Client: An aspartate in one of the target's loops sits against both an arginine and a histidine of my antibody Fv. The target is a PTS EIIB type-1 domain-containing protein.

Target sequence: MGVDESVSVSEDAGVGVGESEGVTSIAAAVEVLSAVGGAANVVRLTRCWSRLRFVLADPACADLEILGRLRTVAVVVFQGGELQVALSQGLVEVFEALRLQLTSSAGD

Starting Fv: VH: EVQLVESGGGLVQPKGSLKLSCAASGFTFSLRSMNWVRQAPGKGLEWVARIDPPLLGLVTYYADSVKDRFTISRDDSQSMLYLQMNNLKTEDTAMYYCVRHPFKYWGQGTSVTVSS VL: DIQMTQSPASLSASVGETVTITCRASGNINKLLAWFQQKQGKSPQLLVYNANILADGVPSRFSGSGSGTQYSLKINSLQPEDFGSYYCQHQRNLPFTFGGGTKLEIK

Predicted starting complex, target first:
Amino acid sequence: MGVDESVSVSEDAGVGVGESEGVTSIAAAVEVLSAVGGAANVVRLTRCWSRLRFVLADPACADLEILGRLRTVAVVVFQGGELQVALSQGLVEVFEALRLQLTSSAGD
Amino acid sequence: EVQLVESGGGLVQPKGSLKLSCAASGFTFSLRSMNWVRQAPGKGLEWVARIDPPLLGLVTYYADSVKDRFTISRDDSQSMLYLQMNNLKTEDTAMYYCVRHPFKYWGQGTSVTVSS
Amino acid sequence: DIQMTQSPASLSASVGETVTITCRASGNINKLLAWFQQKQGKSPQLLVYNANILADGVPSRFSGSGSGTQYSLKINSLQPEDFGSYYCQHQRNLPFTFGGGTKLEIK
């Protein structure tokens, strides 16, 4: 059994990890969505590998400087009519958080 | 603190030319699309022109009312936006605003009067 | 081109009242709509973008709403500093046309 204290992980690790991951993904999604010009500016969102792929109504509404400075964002490129945002980690979680926000906005 | 400062307005005769400038500071100018918007005296706002940054291809766009007479341009090394206005008409009389897309930051404007 | 019809053209109201200004687009603009305030002698200032998102620093007594072709700006508990002109603008596609404006006067 060893020291389950892995616990060690301790309160911080356990609580922090779970809550931190959830909060981080939601917070990252909020920041990304704001920086691409808001939900109304998103025509389509897809993903592949480590990239979010945005078709935007107006790419010029994206704040490329803020996007590039977000902690979870590794690369921002515009190609093929898409704004592509490579995430350093957490793609699936951020994508799902974005999808939920976009679905909620569509219901408006 | 984003700042946009227009200059180059004045009184000009019909069919004359004028070049407006906008000095930008407080942001990375080379990453932003920029617009000109005008307001005739006592009237509403009219979008005039837009230029995209290099990353988006430096594409230019014009309102039909100014197409072929006005040329929007930018100098990213000096953070300057320009509007070259040729073949001016009395209906071009307006306050001209430099505006960062998507329209959150506006300069104070420069006045253009086209009159004989 | 999408045209914006803004109403009313002018409006008088007292401090403390609630007012609503409306814009109708000639085609669906999918909430890509902004509201601006312009005080006399000053540049326009962004109040609302994407139909219902307040710009930073804008008091919460302002709110935007709408979808499709119909949009509104509501000002609750009108204050003396709210006097001025208001413009909507669609941002769906170029040209980005503005409404004709609403002049808000304090009684």

Consultant: That is D58, which meets HC R50 and HC H101. HC and LC mark the binder's heavy and light chains, unprefixed residues are the target's, and numbering is sequential along each chain. All structures and outcomes here are computed, not measured.

Client: Summarise what LC L32->G with LC F96->Y does to binding.

Consultant: Predicted binding is about unaltered, so the starting design remains the reference, our best so far. LC G32 gives up the leucine's packing on A40, while LC Y96 hydrogen-bonds to D58, which the phenylalanine only grazes. The gain and loss may cancel.

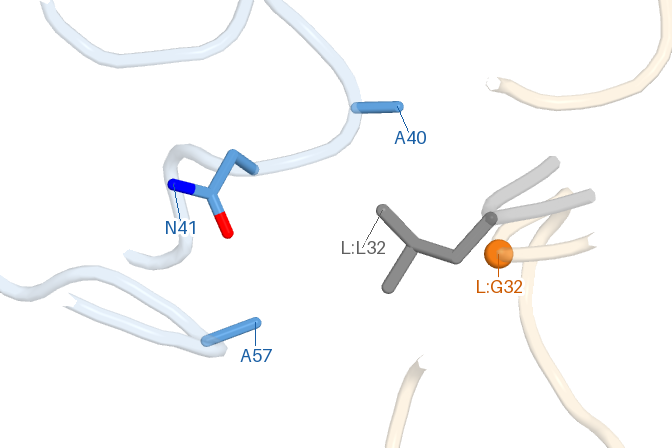
LC L32->G near A40, N41 and A57, with the old side chain gray, the new orange and target residues blue. Only one of the repeated predictions is pictured each time, with dashes for its possible hydrogen bonds; some don't hold up in repeat predictions, and the text doesn't count them.

Client: How would you categorise HC S33->G with LC K31->N?

Consultant: Strongly affinity-reducing, by prediction. In the reference, HC S33 brushes A60 and LC K31 forms a salt bridge with D108. Losing that charge or loosening the heavy-chain loop with glycine could hurt, but the variant has no reliable bound structure to inspect.

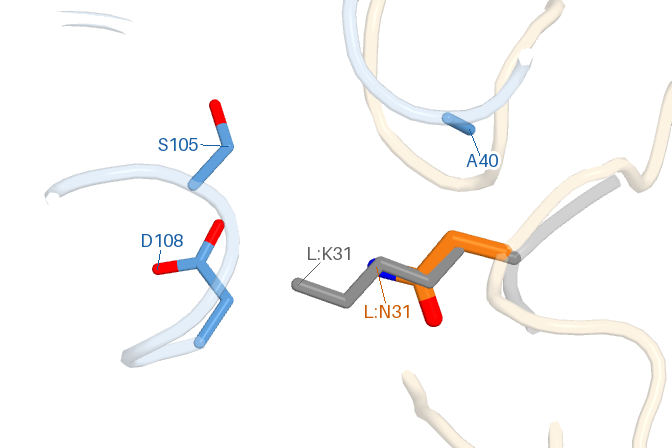
LC K31->N, overlaid on the reference pose, near A40, S105 and D108.

Client: What would you expect from HC R32->N, HC H101->S and LC K31->I?

Consultant: Expect much weaker binding. HC R32 and LC K31 pair with the acidic D63 and D108, while HC H101 hydrogen-bonds to D58 and rests on A60 and C61. The new contacts are uncertain, but these neutral replacements probably leave the acids poorly partnered.

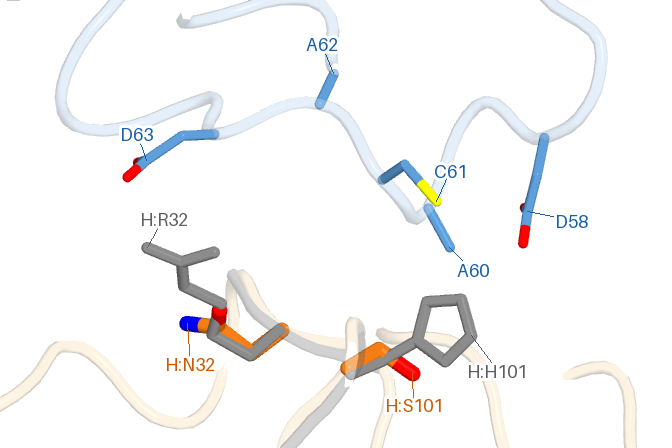
HC H101->S and HC R32->N, overlaid on the reference pose, near D58, A60, C61 and D63.

Client: Do HC P53->N and LC F96->P make the binder stick better?

Consultant: Yes, predicted binding improves, and both swaps enter the reference. HC N53 lightly touches L64, where the proline has no lasting contact, and LC P96 loses a faint contact with D58. Such small differences do not explain the gain; altered loop shape is one possibility.

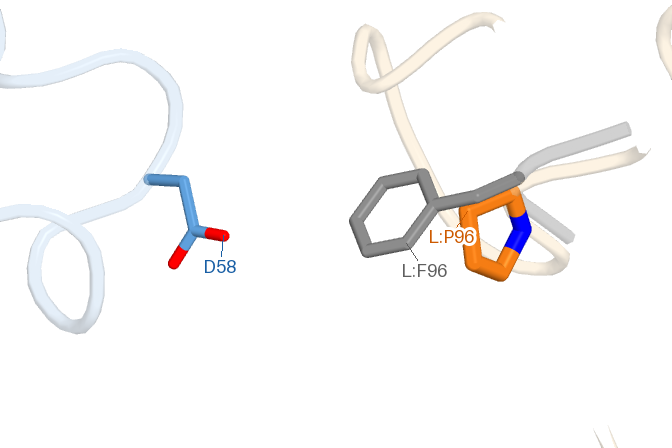
LC F96->P beside D58.

Client: Verdict on HC R32->P, HC L55->E and HC L56->I?

Consultant: Predicted to be highly detrimental, with no dependable placement on the target. The reference has HC R32 paired with D63, HC L55 against F78, and HC L56 across P59, A60 and F78. Proline cannot keep the salt bridge, and glutamate brings charge to a greasy surface, so either may contribute.

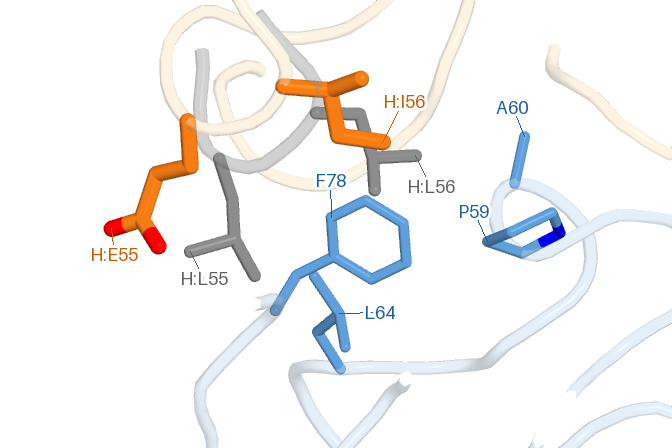
HC L56->I and HC L55->E, overlaid on the reference pose, near P59, A60, L64 and F78.

Client: Are HC D52->F and HC P102->Y tolerated without loss of affinity?

Consultant: No, much of the predicted affinity is lost. HC D52 just reaches A60, and HC P102 nestles against C61. The variant finds no convincing fit, perhaps because aromatic rings are too large to sit so close to this stretch of the target.

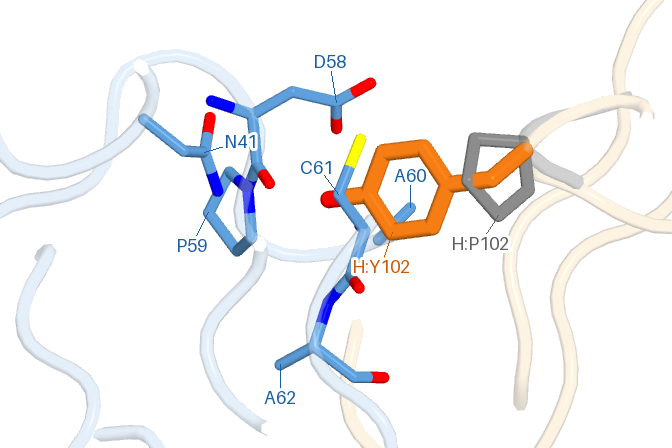
HC P102->Y, overlaid on the reference pose, near N41, D58, A60 and C61.

Client: Sum up the effect of HC L31->T with HC R50->K.

Consultant: Greatly reduced binding is predicted, and the new contacts cannot be trusted. HC L31 lies against L64 and E65, and HC R50 forms a salt bridge with D58. Threonine offers less nonpolar surface, while lysine keeps the charge but lacks arginine's flat, forked hydrogen-bonding group. Either difference could matter.

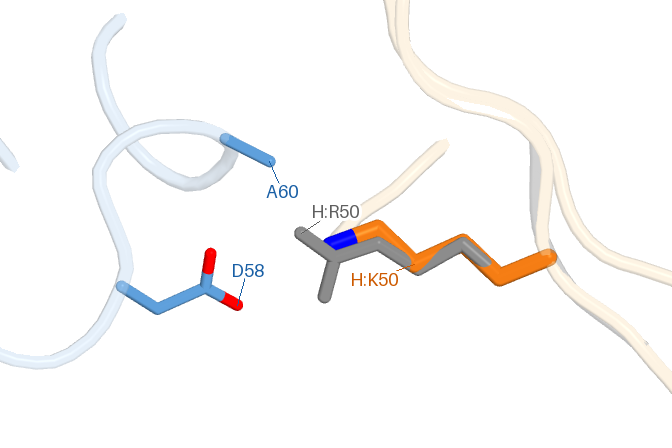
HC R50->K, overlaid on the reference pose, near D58 and A60.

Client: Which category fits HC T28->D with HC H101->E?

Consultant: Sharply affinity-reducing in the prediction. HC T28 hydrogen-bonds to E65, and HC H101 to D58. Each swap would set a negative charge opposite an acid, so repulsion is a plausible cause, though no credible complex emerges to show it.

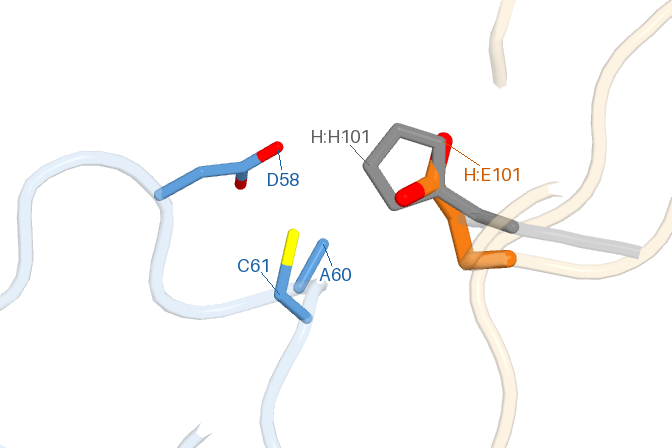
HC H101->E, overlaid on the reference pose, near D58, A60 and C61.

Client: What should I expect from HC L55->F with LC N30->K?

Consultant: Expect stronger binding, and this pair joins the reference. Where HC L55 meets only F78, the phenylalanine spreads over L64, V76, V77, F78 and L83. LC K30 skims A40 just as the asparagine does, and LC K31 loses a hydrogen bond to the D108 backbone. Wider hydrophobic coverage seems the likeliest benefit, although this round does not isolate it.

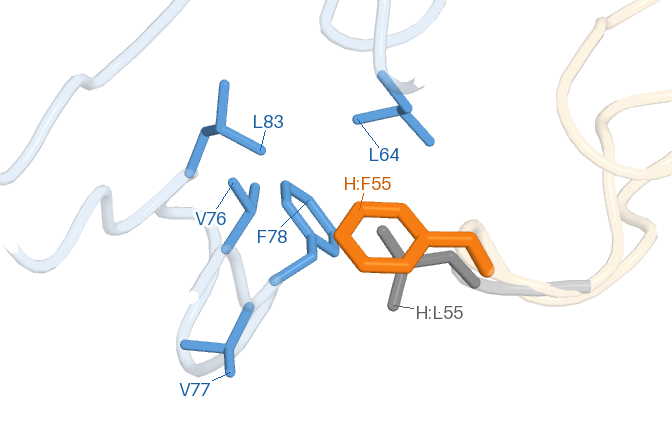
HC L55->F among L64, V76, V77, F78 and L83.

Client: Does the Fv hold on better with HC F55->Y, HC P102->V and LC L32->V?

Consultant: No, predicted binding is far worse, with no clear bound arrangement. All three original residues make packing contacts: HC F55 in the patch around F78, HC P102 on C61 and LC L32 on A40. Burying tyrosine's hydroxyl may be costly, and the valines may fit their surfaces less well.

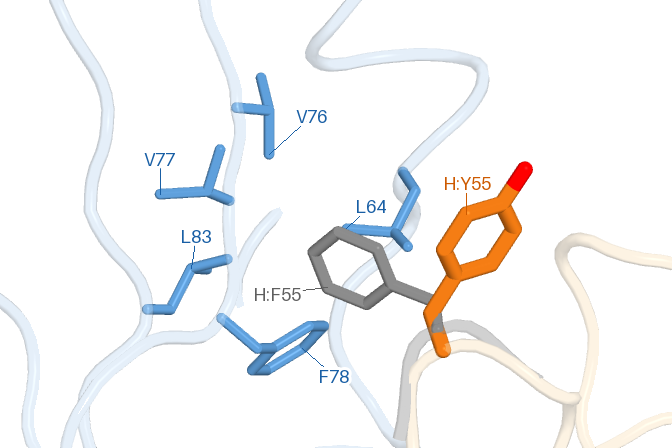
HC F55->Y with L64, V76, V77, F78 and L83.

Client: Your verdict on LC I29->V, LC K30->R and LC Q91->H?

Consultant: Neutral, as modelled, so the reference stands. LC position 29 has no steady contact either way. LC R30 goes from lysine's glancing touch on A40 to hydrogen bonds with the A40 and V42 backbone, and LC H91 gains one to D58. These bonds bring no evident advantage, possibly because they only replace bonds to water.

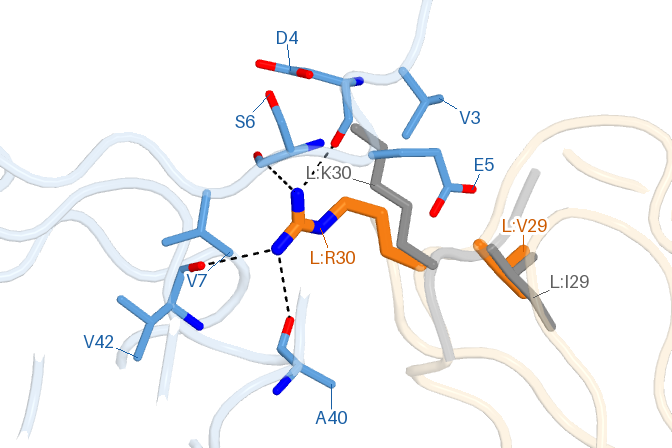
LC K30->R and LC I29->V with A40, V42 and the target stretch from V3 to V7.

Client: Can the binder take HC L31->Y and HC R50->K without losing affinity?

Consultant: No, computed affinity falls steeply, and the variant's position is unresolved. The swaps alter the packing on L64 and E65 and the salt bridge to D58. Both rounds containing HC R50->K fare badly, which casts suspicion on lysine, but both also replace HC L31.

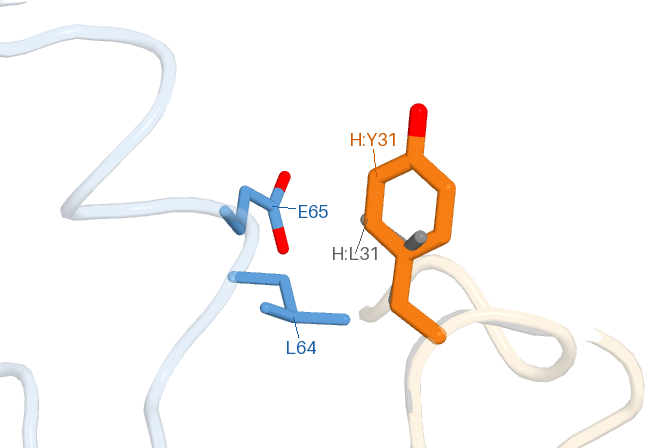
HC L31->Y, overlaid on the reference pose, near L64 and E65.

Client: What is the binding consequence of HC R32->K with HC D52->I?

Consultant: Much reduced binding, by prediction. HC R32 pairs with D63, and HC D52 lies at the edge of A60. Lysine may miss arginine's geometry, or the aspartate may support its own loop. Without a trustworthy structure for the variant, both ideas stay open.

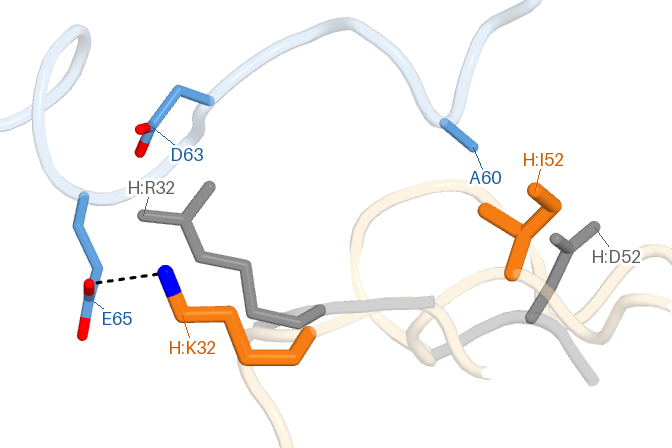
HC R32->K and HC D52->I near A60, D63 and E65.

Client: Categorise HC P102->S, LC K30->R and LC N50->R.

Consultant: Heavily affinity-reducing, as computed, with no settled pose. Serine replaces the proline ring on C61, and a long arginine replaces LC N50, which hydrogen-bonds to the G37 backbone and leans on A40. LC K30->R also appears in a neutral round, so the other two are likelier causes.

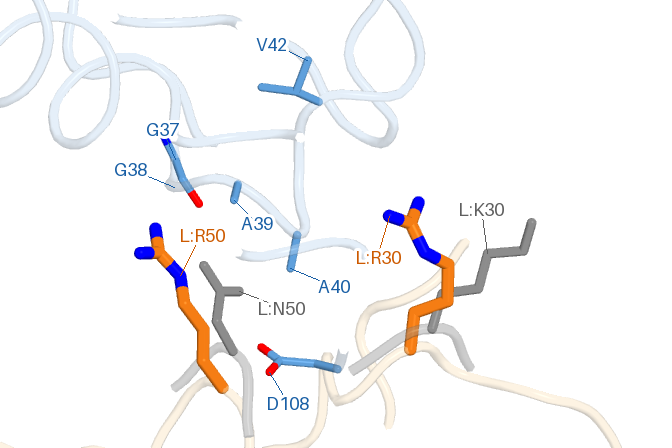
LC N50->R and LC K30->R near G37, A40, V42 and D108.

Client: What is likely with HC L31->R and HC H101->L?

Consultant: Expect far weaker binding. Arginine puts a charge where HC L31 meets L64 and E65, and leucine cannot reproduce the hydrogen bond from HC H101 to D58. No firm new contacts are predicted, but a nearby acid is apparently no guarantee that adding arginine will pay.

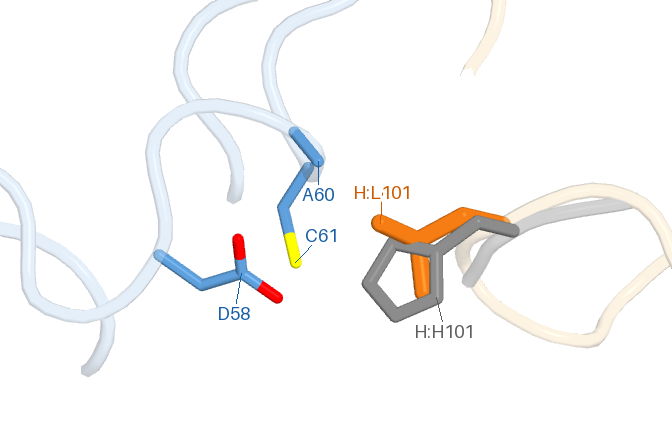
HC H101->L, overlaid on the reference pose, near D58, A60 and C61.

Client: Would HC L56->R, LC L32->I and LC N50->F improve the grip?

Consultant: No, modelled binding is much worse, and the Fv sits differently. HC R56 leaves the leucine's site on P59, A60 and F78 to pair with E31 and touch I66, close to the like-charged R69. LC I32 moves from A40 to L64, and LC F50 trades G37 and A40 for L64, V77 and F78. These contacts seem a poor substitute for the original arrangement.

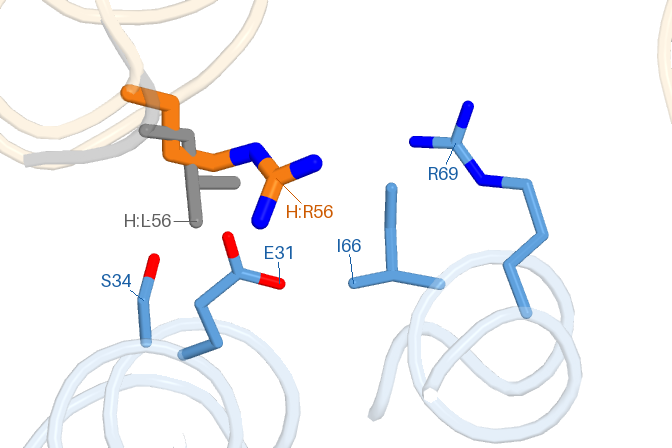
HC L56->R near E31, S34, I66 and R69, with the reference binder overlaid on the variant's pose.

Client: And the verdict on HC F55->M, LC Q91->R and LC P96->Q?

Consultant: Beneficial in the prediction, and all three carry into the reference. HC M55 keeps L64, V77 and F78 but lets go of V76 and L83. LC Q96 gains a hydrogen bond to D58 that proline cannot offer, and HC H101 regains its packing on C61. LC position 91 has no persistent contact before or after. Better pairing of D58 may help, but the credit belongs to the set.

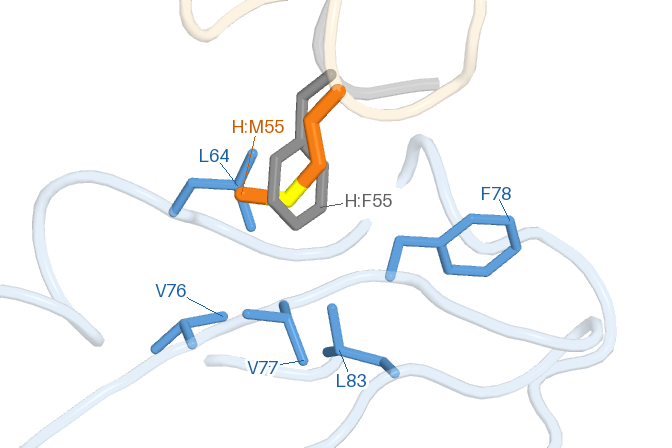
HC F55->M with L64, V76, V77, F78 and L83.

Client: Is affinity preserved with HC L31->I and HC S33->G?

Consultant: No, predicted affinity drops. HC I31 still lies against L64 and E65, while HC G33 loses serine's light touch on A60. HC T28 loses its hydrogen bond to E65, although HC R32 gains a salt bridge there, HC H101 gains packing on D58, and LC L32 reaches N41. These mixed changes do not clearly explain the decline.

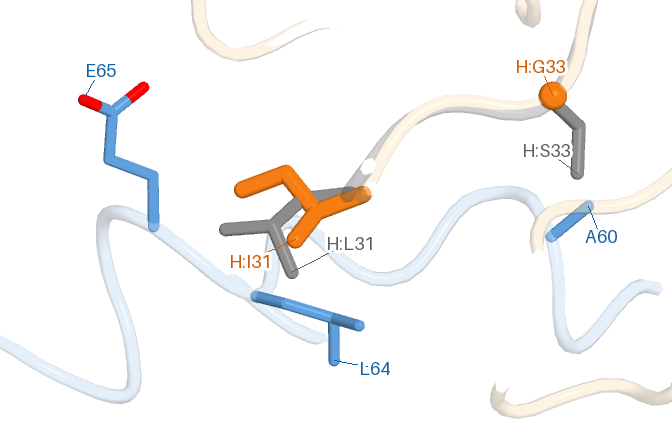
HC L31->I and HC S33->G near A60, L64 and E65.

Client: Which design comes out best overall?

Consultant: The current reference, predicted to bind far better than the start. Its net changes are HC P53->N, HC L55->M, LC N30->K, LC Q91->R and LC F96->Q, and its interface is modelled with confidence.

Final Fv: VH: EVQLVESGGGLVQPKGSLKLSCAASGFTFSLRSMNWVRQAPGKGLEWVARIDNPMLGLVTYYADSVKDRFTISRDDSQSMLYLQMNNLKTEDTAMYYCVRHPFKYWGQGTSVTVSS VL: DIQMTQSPASLSASVGETVTITCRASGNIKKLLAWFQQKQGKSPQLLVYNANILADGVPSRFSGSGSGTQYSLKINSLQPEDFGSYYCQHRRNLPQTFGGGTKLEIK

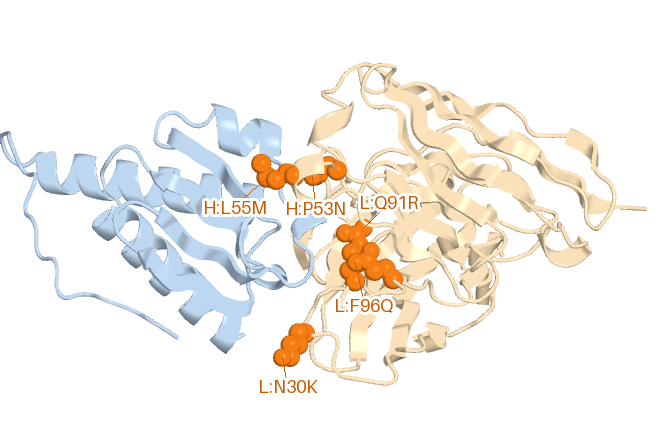
The whole final complex, with the target pale blue, the binder pale orange and side chains that differ from the start as orange spheres.

Client: So what does this target want from a binder?

Consultant: The predictions favor positive or hydrogen-bonding partners for its acids: HC R50, HC H101 and LC Q96 around D58, HC R32 at D63, and HC T28 at E65. They also favor nonpolar cover around L64 and F78, from leucines at HC 31 and 56 and methionine or phenylalanine at HC 55. Modestly sized side chains complete the fit, with HC P102 on C61, LC L32 on A40 and LC N50 at the G37 backbone.

They argue against acids facing acids, charge on the hydrophobic patch, and extra bulk at HC 102 or LC 50. Even lysine for arginine at HC 32 or 50 appears only in much poorer designs. Since every round combines swaps, these preferences are inferences, but they point to keeping the D58 and D63 partners while refining the hydrophobic contact beside them.